The site on the guanine nucleotide exchange factor MSS4 poses a mixed chemical problem: exposed methionine and phenylalanine side chains lie beside a strand with backbone hydrogen bonds to offer, among charged residues. A binder has to cover the oily surface without leaving polar groups buried and unpaired. All structures and binding outcomes here are computed by a model, and none has been measured.

The target: MTSELSLTHEQLVEDGRNKTKLFCERCNSTVLLPNKAVYCEVEFFLPHMKKKTDGTSDTGETIRKYWKVEDMFEFENLGFTNTVETIKYLICADCEIGPIGWHDINDKKAFYIALERVKHAD

The starting nanobody: EVQLVESGGGLVQPGRSLTLSCAASGFVDGIDIMGWYRQAPGKQRELVAAIDGDDIDYADSVKGRFTISRDNAKNSIYLQMNSLRPEDTALYYCAALAEYGEASLLYWGQGTQVTVSS

Numbering runs sequentially along each chain, not by an antibody scheme. Initially, the binder's Ile33, Tyr37, Ala95, Leu106 and Trp108 surround target Phe73, while CDR3 makes backbone hydrogen bonds to target Leu78, Phe80 and Asn82.

## Variant 1: CDR1 and CDR3

D29L/L97S is predicted to bind better and becomes the running best. In CDR3, Leu97 rests against target Met72 and Phe80, whereas serine only grazes Met72 and Phe73. Position 29 in CDR1 makes no lasting contact either way. Binder Asp57 gains a salt bridge to target Lys109, but neither replacement can be credited alone.

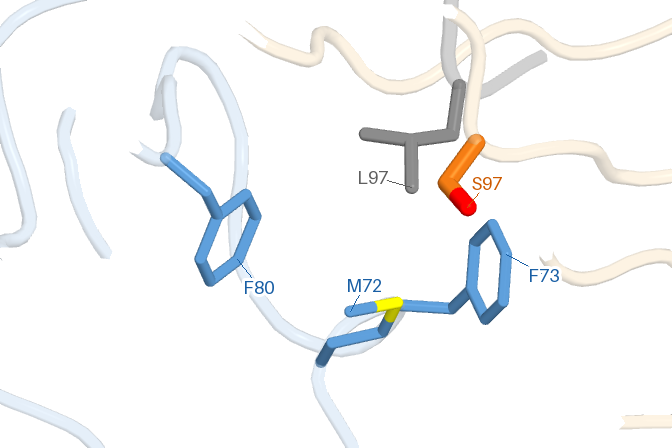
L97S beside target Met72, Phe73 and Phe80, with the old side chain gray, the new one orange and target residues blue. Each close-up shows one of several predicted models, with close polar atoms joined by dashes; a bond that most other predictions lack is treated as absent in the text.

## Variant 2: Two small CDR3 residues

A95Y/G101D is predicted to destabilize the complex greatly. Ala95 sits against target Phe73, and Gly101 brushes target Lys52. Tyrosine may be too large for alanine's space, though the variant has no reliable modelled placement to confirm this.

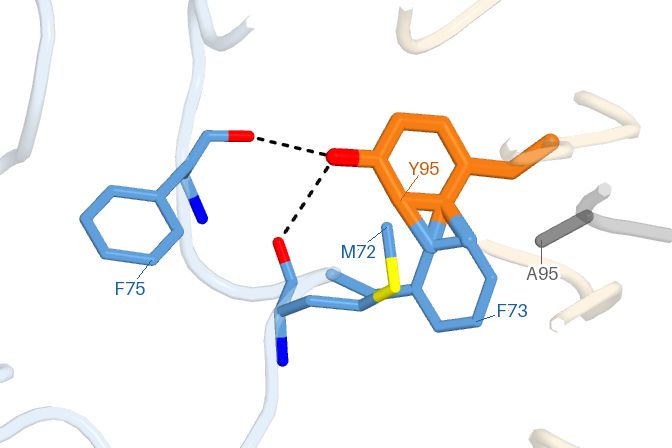
A95Y near target Met72, Phe73 and Phe75.

## Variant 3: All three loops

I33M/D52N/S97I is predicted to bind far worse. Met33 keeps isoleucine's contacts with target Met72 and Phe73, and Ile97 now presses on both. In CDR2, however, neutral Asn52 gives up a salt bridge to target Lys108, as does the unchanged Asp55. Lost charge pairing may outweigh the added packing.

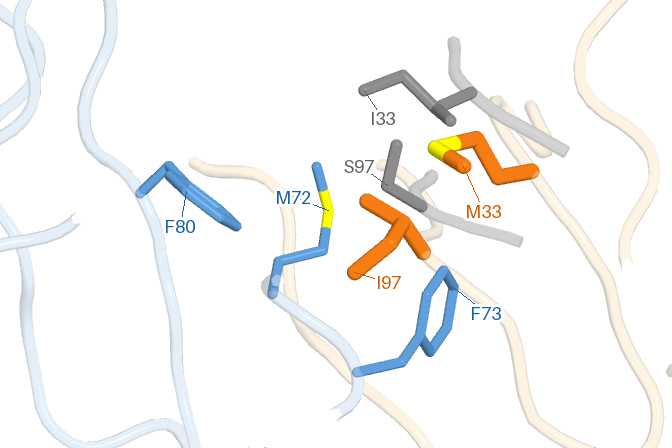
I33M/S97I with target Met72, Phe73 and Phe80.

## Variant 4: Neighboring leucines

With L105Y/L106T in CDR3, predicted binding is much worse. Tyr105 retains contact with target Ala93, reaches Gly79 and hydrogen-bonds to Glu96. Where Leu106 spans target Met72, Phe73 and Phe80, the smaller, more polar threonine reaches only Phe73, a plausible source of the loss.

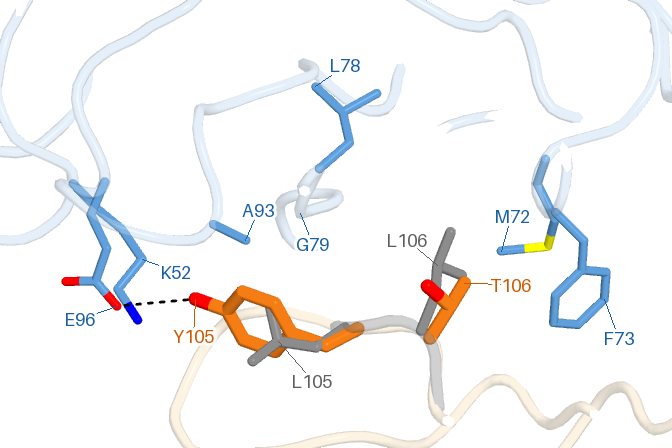
L105Y/L106T among target Met72, Phe73, Gly79, Ala93 and Glu96.

## Variant 5: One carbon in CDR1

I33V is predicted to stabilize the complex and is carried forward. Valine covers target Met72 and Phe73 as isoleucine does. Binder Gln44 and Asp55 gain contacts with target Lys36 and Lys108 respectively, suggesting that the shorter side chain lets the nanobody settle differently.

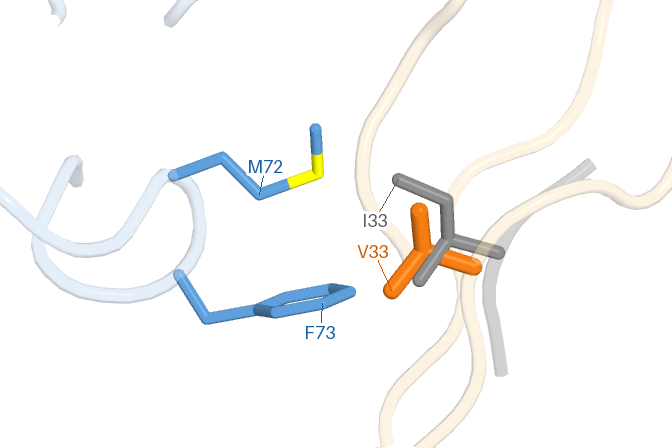
I33V against target Met72 and Phe73.

## Variant 6: CDR1 and CDR2

For V33L/D52E/D57Y, the prediction is far worse binding. The replacements enlarge the residue facing target Met72 and Phe73, lengthen the acid near Lys108 and remove the charge paired with Lys109. Any could contribute, and the new arrangement is too uncertain to read.

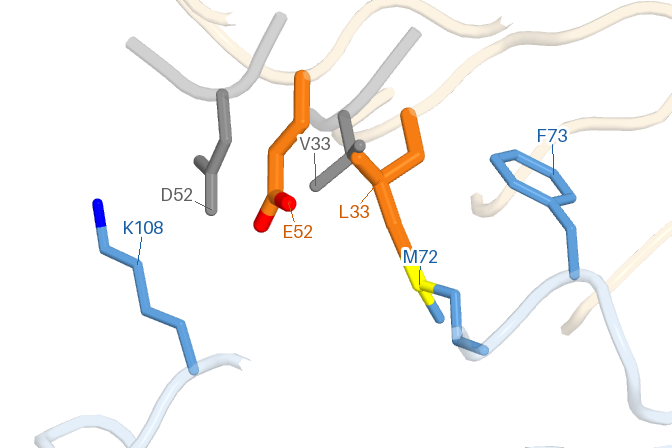
V33L/D52E with target Met72, Phe73 and Lys108.

## Variant 7: Aspartates in CDR3

A96D/S104V/L106D is predicted to destabilize the complex severely, leaving no trustworthy structure. Ala96 and Leu106 both lie by target Phe73, where a carboxylate would probably pay heavily for shedding water. Whether position 104 keeps its backbone bond to target Phe80 is unknown.

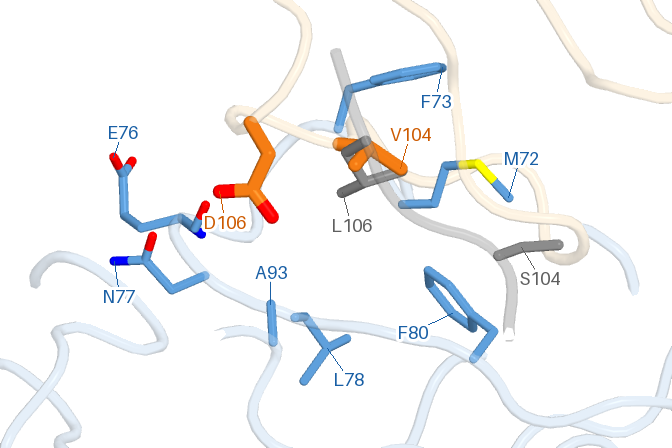
S104V/L106D laid onto the earlier design's pose, near target Met72, Phe73, Leu78 and Phe80.

## Variant 8: Three consecutive positions

E102N/A103V/S104W is predicted to bind better, and all three join the running best. Val103 packs against target Ile91 and Glu96, where alanine hardly reaches the surface. Trp104 keeps the backbone bond to target Phe80 and adds a hydrogen bond to Asn82, while position 102 stays peripheral. Binder Asp32 also gains a salt bridge to target Lys88, so the benefit may be shared.

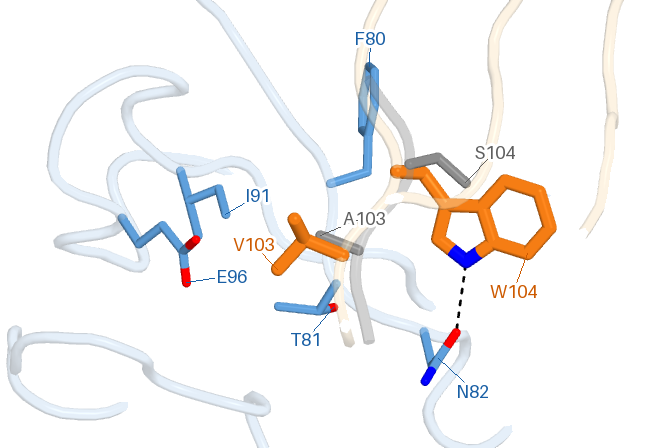
A103V/S104W with target Phe80, Asn82, Ile91 and Glu96.

## Variant 9: An amide, a ring and an acid

D52N/A96F/L106E is predicted to bind much worse. Asn52 still touches target Lys108 but loses the salt bridge, and Phe96 makes as little contact as alanine. Glu106 reaches target Met72 and Phe73 just as leucine does, but its charge is probably unwelcome there.

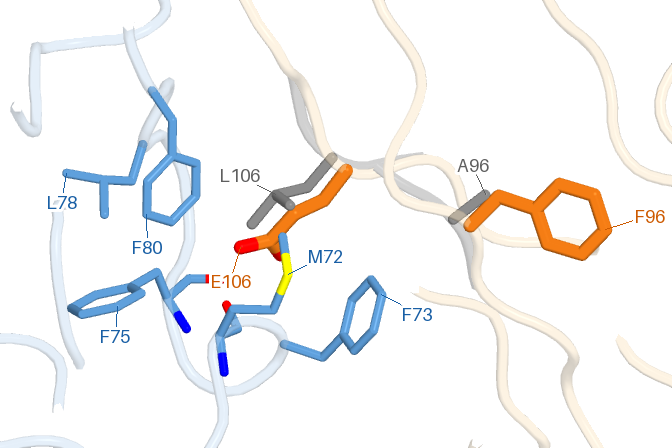
A96F/L106E near target Met72, Phe73 and Phe80.

## Variant 10: Two aromatics and a glycine

V33F/A95Y/S97G brings a large predicted destabilization, and the binder cannot be placed reliably. Val33 and Ala95 already meet target Phe73, so rings may overcrowd it. Glycine replaces a lightly touching serine and could also loosen CDR3.

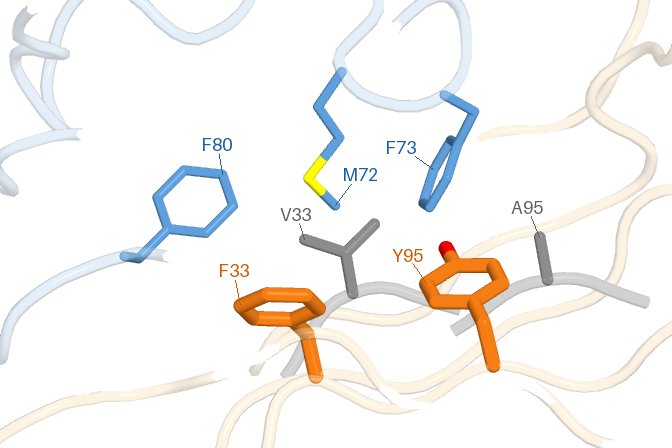
V33F/A95Y around target Met72, Phe73 and Phe80.

## Variant 11: One carbon in CDR3

L106V alone is predicted to bind far worse. Valine keeps target Phe73 but loses Met72, and the binder's Asp32 salt bridge also disappears. Since both side chains are hydrophobic, leucine's reach and shape appear to matter.

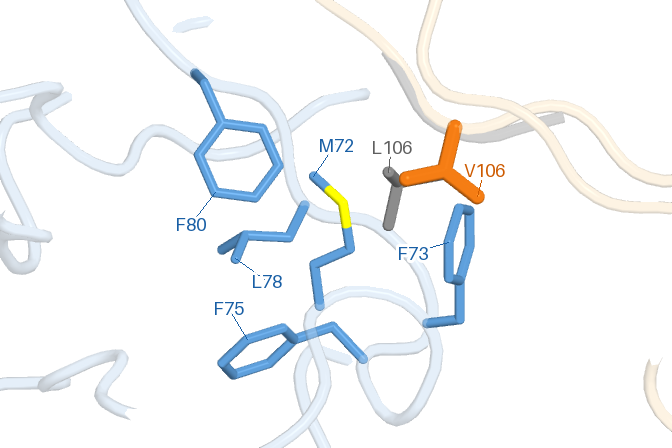
L106V beside target Met72, Phe73 and Leu78.

## Variant 12: Larger aliphatic side chains

S97L/V103I leaves predicted binding about the same, so the running best stands. Leu97 regains target Met72 and Phe80, Ile103 keeps valine's partners, and the Asp32 salt bridge is lost. Leucine is thus tolerated at 97 here, which cautions against crediting serine for variant 1.

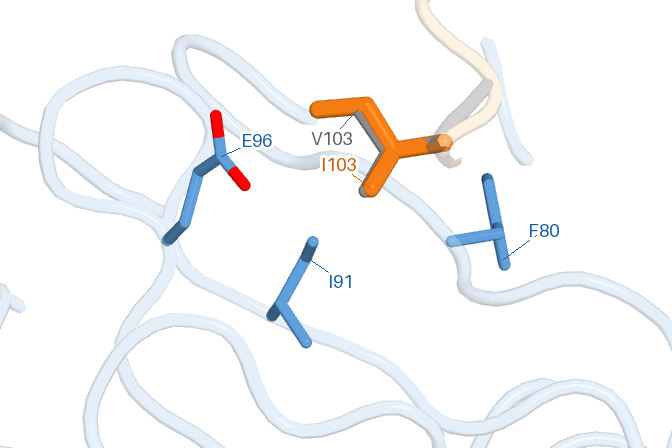
V103I with target Phe80, Ile91 and Glu96.

## Variant 13: A charge and a hydroxyl

D32N/S97A is predicted to destabilize the complex sharply. Asn32 loses the salt bridge to target Lys88, while Ala97, like serine, skims target Met72 and Phe73. Variant 12 loses that bridge at no net cost, so the contacts do not fully explain the drop.

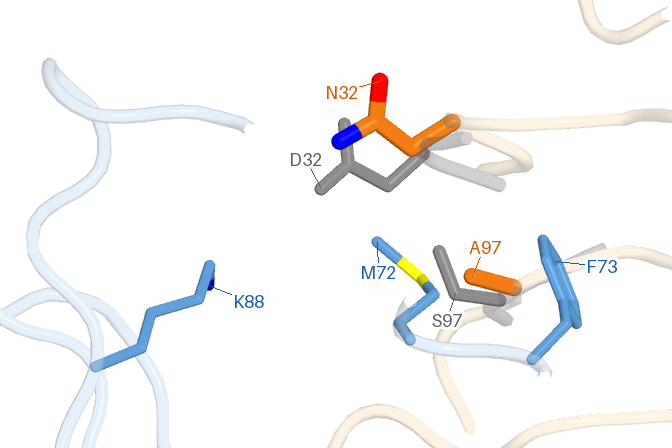
D32N/S97A near target Met72, Phe73 and Lys88.

## Variant 14: Threonine and methionine

With D32T/A95M, the nanobody is predicted to bind far worse, and its position becomes uncertain. Threonine removes the charge facing target Lys88, and methionine may crowd target Phe73, as suspected for tyrosine at 95.

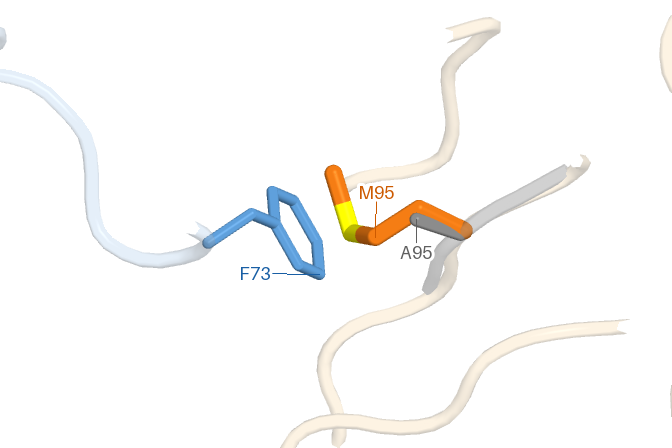
A95M laid onto the earlier design's pose, beside target Phe73.

## Variant 15: A different ring

W104H is predicted to bind worse. Histidine preserves the backbone bond to target Phe80 but loses the hydrogen bond to Asn82, perhaps because its smaller ring positions its nitrogens differently. The binder's Asp32 salt bridge goes too.

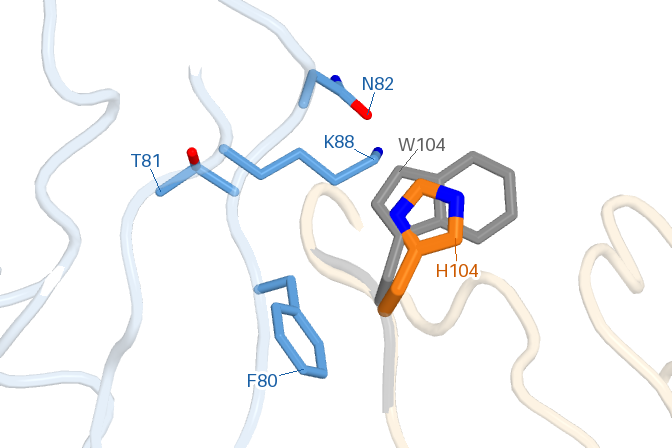
W104H with target Phe80, Thr81, Asn82 and Lys88.

## Variant 16: Redistributing charge

D32Y/D52I/A96E is predicted to destabilize the complex greatly. Tyr32 contacts target Met72, Lys88 and His103, hydrogen-bonding to the histidine, and Ile52 stays against target Lys108. Both lose their salt bridges, however, and Glu96 puts a charge near target Phe73. The new contacts apparently cannot compensate.

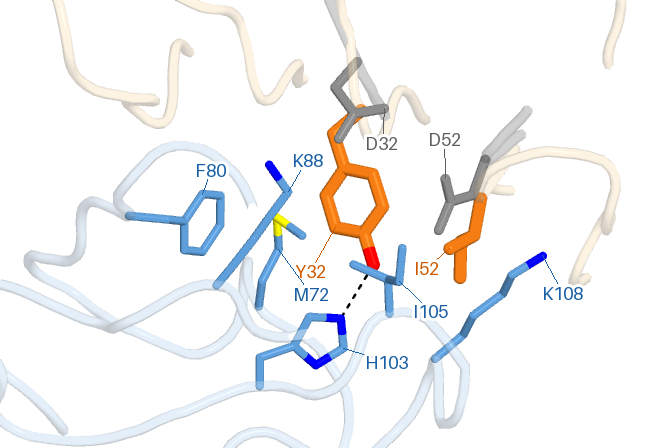
D32Y/D52I among target Met72, Lys88, His103 and Lys108.

## What the target wants

The overall best is variant 8, which carries D29L/I33V/L97S/E102N/A103V/S104W and is predicted to bind far better than the start.

Its sequence: EVQLVESGGGLVQPGRSLTLSCAASGFVLGIDVMGWYRQAPGKQRELVAAIDGDDIDYADSVKGRFTISRDNAKNSIYLQMNSLRPEDTALYYCAASAEYGNVWLLYWGQGTQVTVSS

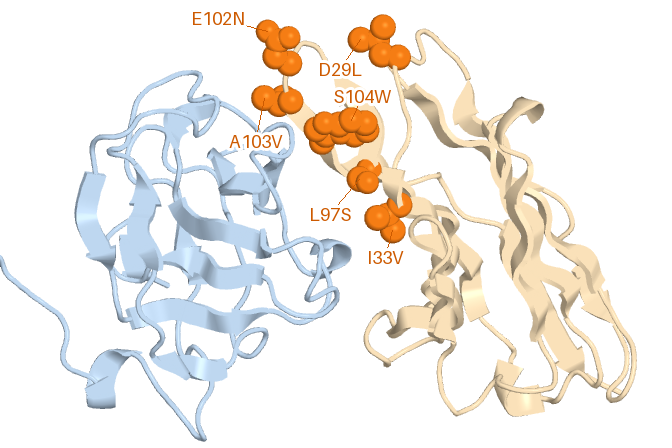
The final complex, with the target pale blue, the binder pale orange and side chains that differ from the start as orange spheres.

The predictions favor a closely fitted hydrophobic cover for target Met72 and Phe73: compact Val33, small Ala95 and the longer Leu106, supported by framework Tyr37 and Trp108. Further along the site, they favor nonpolar Val103 and Leu105 against target Ile91 and Ala93, with Trp104 hydrogen-bonding to target Phe80 and Asn82. Binder aspartates at 32, 52, 55 and 57 complement target Lys88, Lys108 and Lys109.

Single replacements give the firmest evidence, favoring valine over isoleucine at 33, tryptophan over histidine at 104 and leucine over valine at 106. The combined replacements argue more tentatively for avoiding bulk at 33 and 95, acids at 96 and 106, and removal of the aspartates that face the target's lysines.